# A minibinder on the helices and strand of a LUD domain protein

The target was a LUD domain-containing protein from Acidihalobacter, possibly one domain of a longer chain. Its binding site combined an exposed strand with neighbouring helices, offering hydrophobic surface bordered by many arginines.

Target sequence: MTDARRAIIARLRASLGDADIRRPAVEQRLNTAPRGPTPAVGEDLVAAFTTRVEAAAASMVRIRDGAGVVAEVLDYLAQRELPQRLLLADDPWLRKLPWPTSLRVDIGAAAPDHLAGLTRAYAGIAETGSLALLSGLATPTGANFLPDHYLCLLRTEDIVRHLEDLWARLRTESIAMPRALNLITGPSRTGDVEQTIQLGAHGPRSVRIILLDGCDRSA

The binder was a 67-residue miniprotein with one helix and three strands.

Starting sequence: MSDDKIVLERMMRLMQTAVRIVRENPKFENLTVNYTRDDDGNSYIDIYYREDGEVYEEEFELLSVNS

Predicted starting complex, target first:
């Protein structure tokens, strides 16, 4: 592992370029950097994304509205015999959903006993089946929001074709510099994740994507 | 332009490189790639990959705001 780690470090450092010409050369490379080879993705982004998600052993359901989102969360918890307790991202759209009083919804910092969480993805990447999540701060609610059972709302209009299209979207939307960007491609299994509680850094054990079909045709 | 824009562009380049490393190696299945920045301005790339049924984590500290 030491040799592989060194090779990875060297490649990451090389992508940053020469420190001696850092500011002008960095801007030039970023502005003129060619896109690498772009794997083929079909015209139906939802179908392509779904195929990759299922290949990565994540699960997905397609829902038409917020009531369907609530029902899906309740069904997920019941089917897995999980406590009726959900860690919810501080997202206005998620907060205003009709959560029943039988479900304890916590907003804020993740605790070790939060077994399930729900966030809204910034984007989905059809090429890889990855979710892109943005968060901030050293102990941010978002960065620590990935309990063992991770549910993620993704709108169909937020599926981009390639990773490079995610970068273009970030540039266009003038997003404030996030403290974390997570690209989650399916669940991961690790014996130590539960004990360490750096949820974004260790990946979830189970990923359920709730794909919200766009009733909004403003795109 | 702004320091925030330069940091954002470097994050995107780091993440792009990390994803390419994952795609080049078939043992990096069902994997998560994370970028984080701490309160001191240090940046970290974490790559989770699978080999022989086991998940491994590699963390790389790439930026430091040292004076």
């Amino acid at each position: 592992m030491t040799d592989a780690r060194r090779a990875i470090i060297a490649r990451l450092r090389a992508s940053l370029g020469d420190a001696d010409i850092r500011r002008p050369a960095v801007e030039q490379r970023l502005n003129t950097a060619p896109r690498g080879p772009t794997p083929a993705v079909g015209e139906d982004l939802v179908a392509a994304f779904t195929t990759r998600v299922e290949a990565a052993a994540a699960s997905m359901v397609r829902i038409r509205d917020g009531a369907g989102v609530v029902a899906e969360v309740l069904d997920y918890l019941a089917q897995r015999e999980l406590p009726q307790r959900l860690l919810l991202a501080d997202d206005p759209w998620l907060r205003k959903l009709p959560w029943p009083t039988s479900l304890r919804v916590d907003i804020g910092a993740a605790a070790p006993d939060h077994l399930a969480g729900l966030t809204r993805a910034y984007a989905g990447i059809a090429e890889t089946g990855s979710l892109a999540l943005l968060s901030g701060l050293a102990t941010p609610t978002g960065a620590n929001f990935l309990p063992d059972h991770y549910l993620c709302l993704l709108r169909t209009e937020d599926i981009v074709r390639h990773l490079e299209d995610l970068w273009a979207r970030l540039r266009t939307e003038s997003i404030a510099m996030p403290r974390a960007l997570n690209l989650i491609t399916g669940p991961s299994r690790t014996g130590d994740v539960e004990q360490t509680i750096q949820l974004g850094a260790h990946g979830p054990r189970s990923v359920r994507i709730i794909l919200l079909d766009g009733c909004d045709r403003s795109a | 332009m702004s320091d925030d824009k330069i940091v954002l562009e470097r994050m995107m380049r780091l993440m792009q490189t990390a994803v390419r490393i994952v795609r080049e190696n078939p043992k990096f299945e069902n994997l998560t790639v994370n970028y984080t920045r701490d309160d001191d301005g240090n940046s970290y790339i974490d790559i989770y990959y699978r080999e022989d049924g086991e998940v491994y984590e590699e963390e790389f500290e790439l930026l430091s705001v040292n004076s």

All structures and binding outcomes here were predicted by computation, and none was measured. In each trial a script made substitutions in the reference, meaning the best design up to that point.

## The strand pairing and the binder helix

At the start, the binder's first strand paired with target residues R179 to T185. Its helix lay against the target's N-terminal helix and the helix carrying target W167.

Trial 1 made N30->S at the beginning of the first strand, where the asparagine had grazed target A56 and T185 to S188. Against the reference, the variant was predicted to bind more weakly. The serine hydrogen-bonded to the backbone of target P187 and touched S188, but binder L31 lost a hydrogen bond to target T185, and binder E9 its salt bridge to target R171. The shorter side chain may have changed how the binder sat.

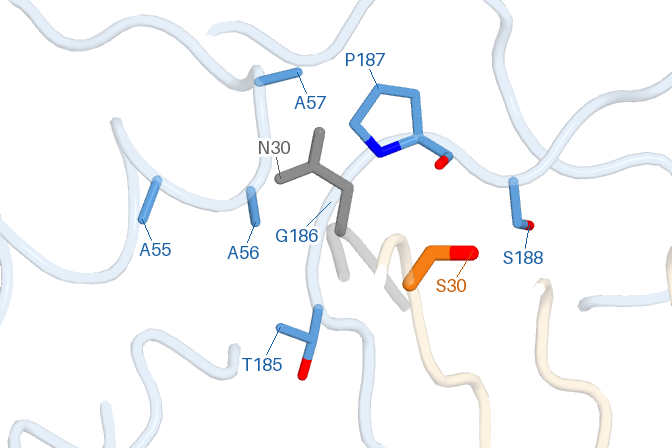
N30->S, with the old side chain gray, the new one orange, and target residues including A56, P187 and S188 blue. In every panel, a dashed line is a polar contact in that particular model; some don't hold up in repeat predictions, and the text doesn't count them.

Trial 2 combined R13->E + A18->L + T32->V. On the helix, R13 had hydrogen-bonded to the backbone of target S15 and A18 had just reached target L12; on the strand, T32 had rested against target I184. With these substitutions, the modelled complex seemed more loosely bound. The leucine pressed against target L12, the other two made only glancing contact, and the binder shifted, its Q16 losing contact with target L163 and a hydrogen bond to W167. No single substitution could be blamed.

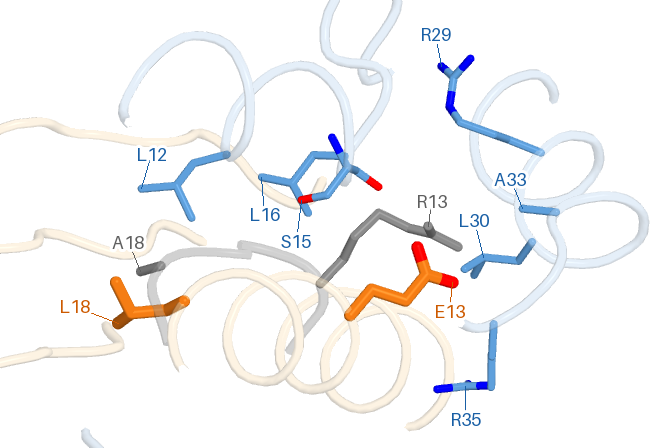
R13->E and A18->L with target L12, S15, L16 and L30.

Trial 3 made E57->V in the third strand, where the glutamate had hydrogen-bonded to target H202. Taken on its own, it appeared to disfavor predicted binding. The valine only brushed target R5, and binder V55 came away from target R189. Valine's side chain cannot hydrogen-bond, so this strand probably lost a tether.

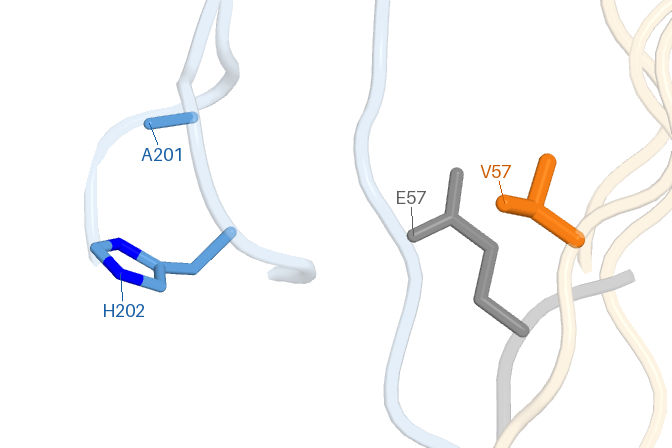
E57->V beside target A201 and H202.

Trial 4 made E9->I in the helix, replacing a glutamate that had touched target L30 and formed the salt bridge with R171. The variant was computed to bind more weakly than the reference. The isoleucine met target V26 instead, and binder M12 also lost contact with target R171. A small hydrophobic contact was apparently a poor exchange for the charge pair.

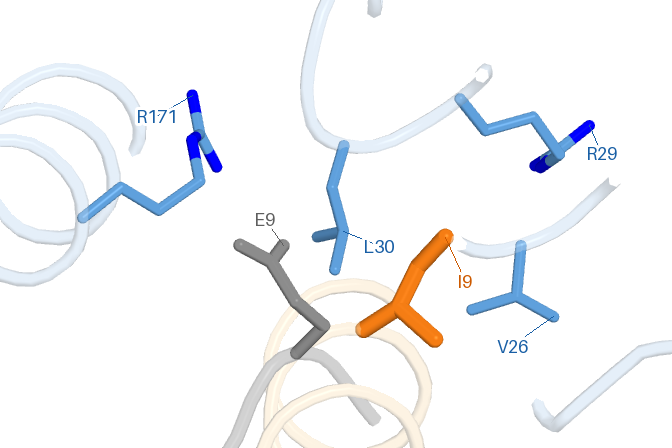
E9->I among target V26, R29, L30 and R171.

Trial 5 made R13->L, removing the helix arginine that had lain against target S15 and bonded to its backbone. With it, the modelled complex seemed more tightly bound, and this became the reference. The leucine merely skimmed target S15 and R29, while binder V19 reached target L183 and binder R20 paired with target E127. The benefit may have come from removing a positive charge near target R29; trial 2 had also done that, but alongside other changes.

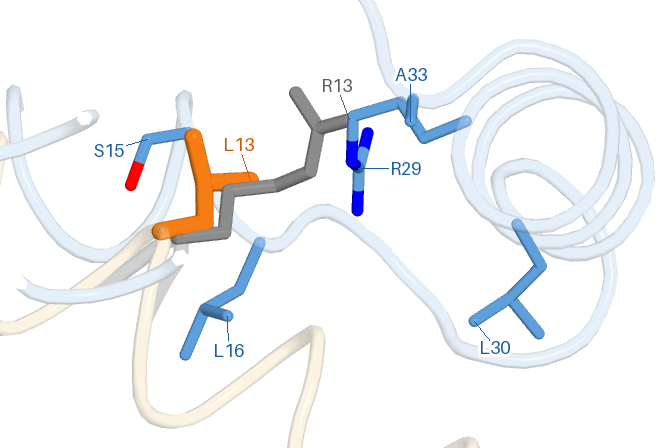
R13->L near target S15, R29 and L30.

## Facing the target's N-terminal helix

Trial 6 made E51->D in the second strand, where the glutamate had hydrogen-bonded to target T2. By itself, the substitution appeared to work against binding in the prediction. The aspartate found no lasting partner on the target. It kept the charge but was one methylene shorter, which suggested that reach mattered.

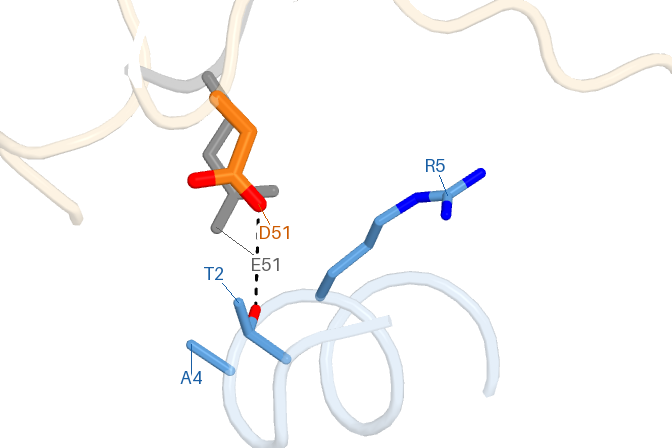
E51->D with target T2, A4 and R5.

Trial 7 made A18->M, at the helix alanine that had lightly touched target L12. Compared with the reference, predicted binding was far weaker. The methionine lay against target L12, but binder Q16 lost its contact with target L163 and its hydrogen bond to W167, and binder V19 left target L183. Q16 had suffered the same losses with leucine here in trial 2, so extra bulk probably levered the helix out of its seat.

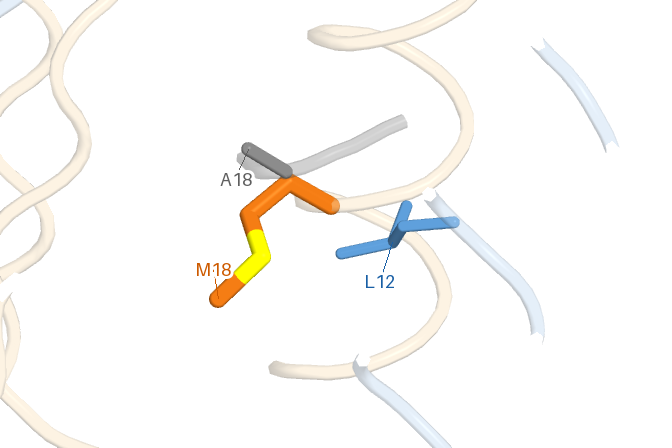
A18->M opposite target L12.

## The binder sheet

Trial 8 combined L31->H + Y35->F + R37->L along the first strand. The old residues had paired through their backbones with target T185, L181 and R179, respectively. Y35 had also touched target M177, P178, A180 and L181, and R37 had bonded to the backbone of M177. The resulting complex was modelled as more tightly bound, and all three substitutions joined R13->L in the reference.

The backbone pairing survived, with H31 now also resting against target T185, and F35 and L37 against target M177. Binder M12 and Q16 gained packing with target L170 and W167, respectively. Removing an arginine beside target R179 may have eased repulsion, but the individual contributions were not separated.

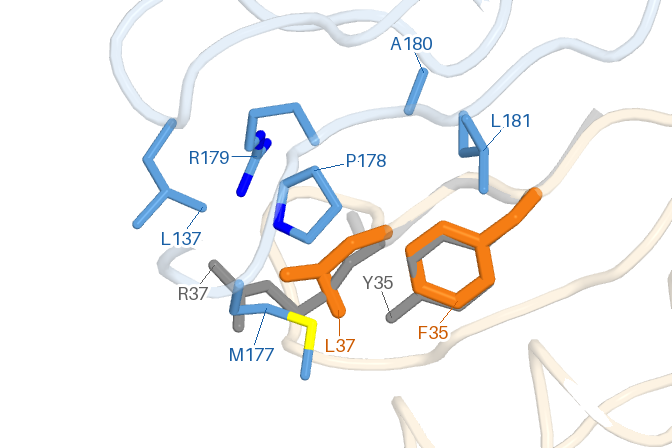
Y35->F and R37->L along target M177 to L181.

Trial 9 made E61->D at a third-strand position that had no persistent contact with the target. Taken alone, it appeared to disfavor computed binding. The aspartate made no such contact either, and far away binder D3 and I6 lost their hold on target R23. The local contacts did not explain the result.

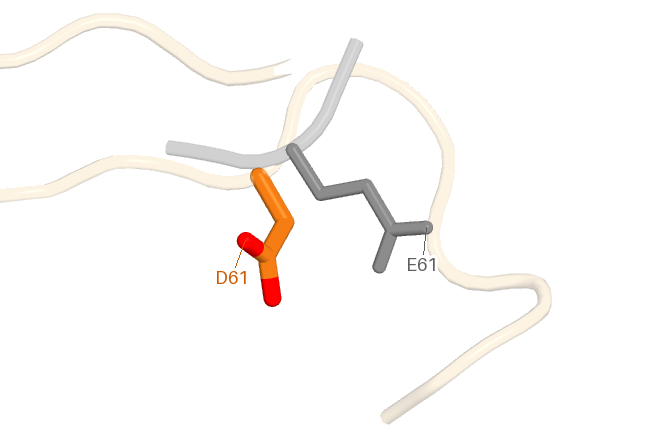
E61->D, with no target residue close enough to be drawn.

## The helix face and its polar borders

Trial 10 made L14->Q, where the leucine had leaned on target L16. Variant and reference were predicted to bind about equally, so the leucine stayed. The glutamine kept that contact and added target I21, while binder D4 and L37 left target M177. Its methylenes could probably supply much of the same packing.

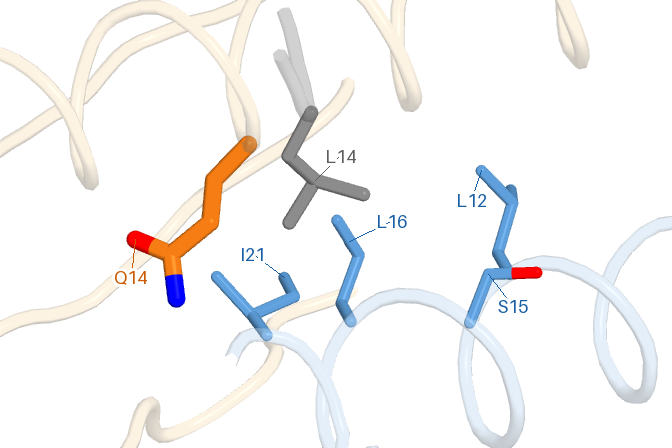
L14->Q with target L12, S15, L16 and I21.

Trial 11 made R23->K late in the binder helix, where the arginine had touched target T128 and sat near the like charge of target R52. The modelled complex seemed about as tightly bound, and the reference was unchanged. The lysine still touched T128 and the close approach to R52 disappeared, suggesting that this repulsion had cost little.

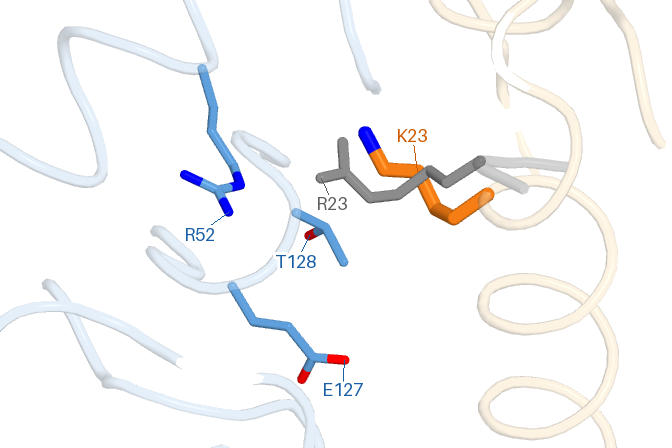
R23->K near target R52, E127 and T128.

Trial 12 combined E9->D + E24->W + D38->S. Binder E9 had touched target L30 and paired with R171, E24 had paired with target R11, and D38 had grazed target R179. Together, the substitutions appeared to disfavor predicted binding. D9 paired with target R29 instead and touched V26 and L30, W24 met target P39, and S38 had no stable partner. Giving up the original salt bridges was a plausible cause, though the cost could not be apportioned.

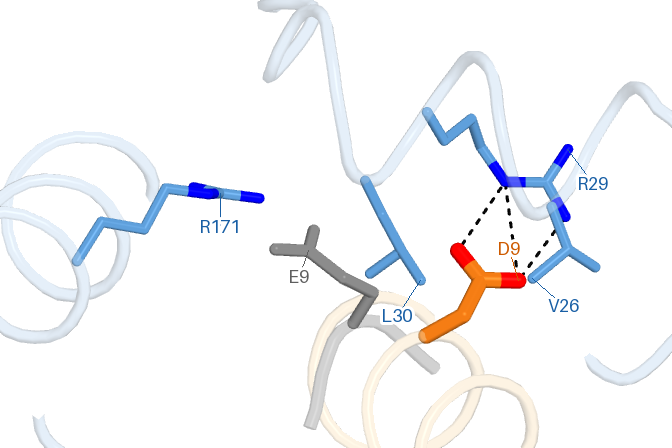
E9->D among target V26, R29, L30 and R171.

Trial 13 made E9->Y, again replacing the partner of target L30 and R171. The variant was expected to bind more weakly than the reference. The tyrosine spread over target A19, V26, R29 and L30 and hydrogen-bonded to R29, but binder M12 lost target L170 and R171. Like isoleucine and aspartate, it may have drawn the helix toward target V26 at the expense of R171.

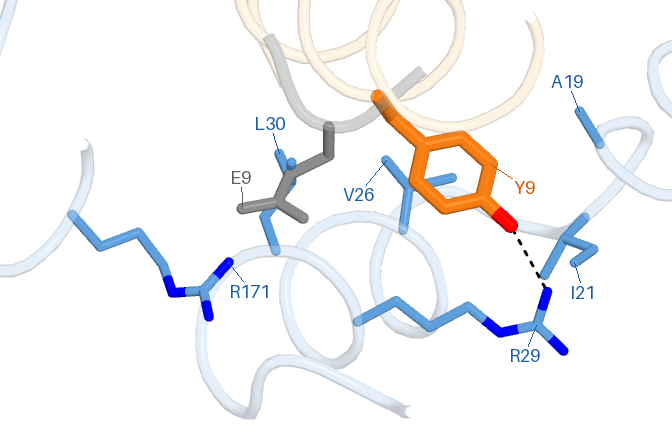
E9->Y with target A19, V26, R29, L30 and R171.

Trial 14 made M12->E, where the methionine had nestled against target W167, L170 and R171. With it, the computed complex seemed more loosely bound. The glutamate kept W167 and formed a salt bridge with R171, but no longer touched L170. The charge pair probably could not repay the lost packing and the cost of stripping water from a carboxylate.

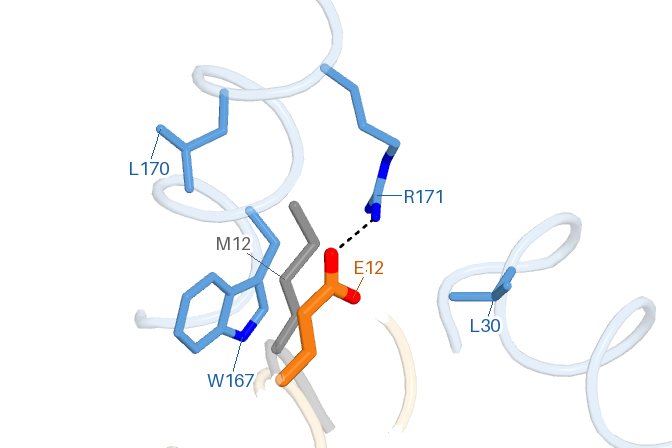
M12->E facing target W167, L170 and R171.

Trial 15 made L13->Q, at a leucine that by then had no consistent contact with the target. On its own, it appeared to favor predicted binding, and it was carried into the reference. The glutamine only brushed target A25 and L30. Nearby, binder V7 gained target I21 and R22, and binder R10 bonded to the backbone of target D20, while binder D3 and I6 released target R23. A neutral polar residue may have suited this exposed position, with the benefit arising indirectly.

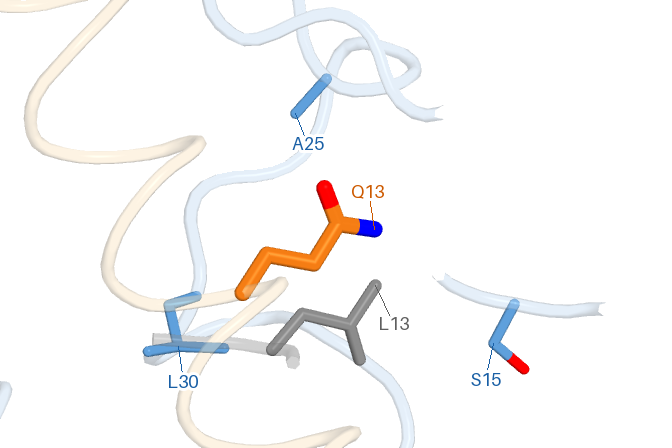
L13->Q near target S15, A25 and L30.

Trial 16 combined M12->E + N30->S + D52->E. Binder M12 had touched target W167, L170 and R171; N30 had by now settled against target A56 and G186 to S188, bonding to the A56 and P187 backbones; and loop residue D52 had no regular partner. Relative to the reference, the variant was predicted to bind more weakly. E12 again paired with target R171 and lost L170, S30 lost target A56 and S188, and E52 stayed free. The first two had each been unfavorable alone in earlier references and were the likely causes.

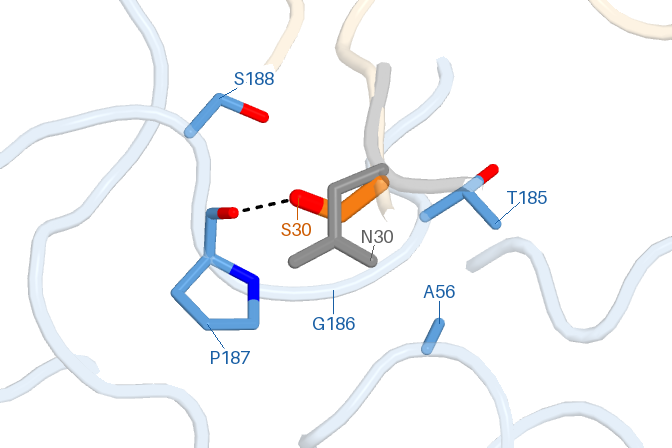
N30->S with target A56 and T185 to S188.

## What the target wanted

The best design came from trial 15 and differed from the start by R13->Q + L31->H + Y35->F + R37->L. Its predicted binding was far better than the starting design's, and its interface was modelled with confidence.

Final sequence: MSDDKIVLERMMQLMQTAVRIVRENPKFENHTVNFTLDDDGNSYIDIYYREDGEVYEEEFELLSVNS

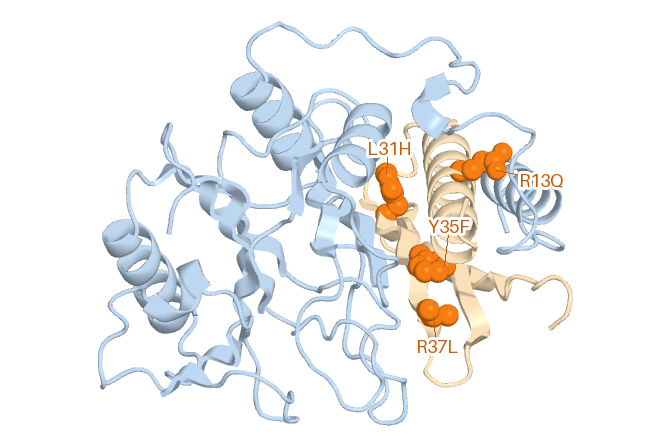
The whole final complex, with the target pale blue, the binder pale orange, and side chains that differ from the start as orange spheres.

The predictions favored a binder strand whose backbone at positions 31, 33, 35 and 37 paired with target T185, L183, L181 and R179. Histidine at 31, phenylalanine at 35 and leucine at 37 were favored as a set. Beside that strand, the preferred helix placed hydrophobic M11, M12, M15 and V19 on the surface formed by target L163, W167, L170, M177, L181 and L183, with binder Q16 hydrogen-bonded to target E164 and W167.

Around this core, the predictions favored polar side chains with enough reach: glutamate at binder position 9 for target R171, asparagine at 30 for the backbone of target A56 and P187, and glutamate at 51 for the target's N-terminal end. Glutamate was also preferred to valine at 57 and to aspartate at 61. Position 13 did best with neutral glutamine, while 14 tolerated glutamine and 23 lysine. The predictions argued against a negative charge at 12, against trading the salt bridge at 9 for hydrophobic contact, and most strongly against bulk at 18, where a small alanine faced target L12.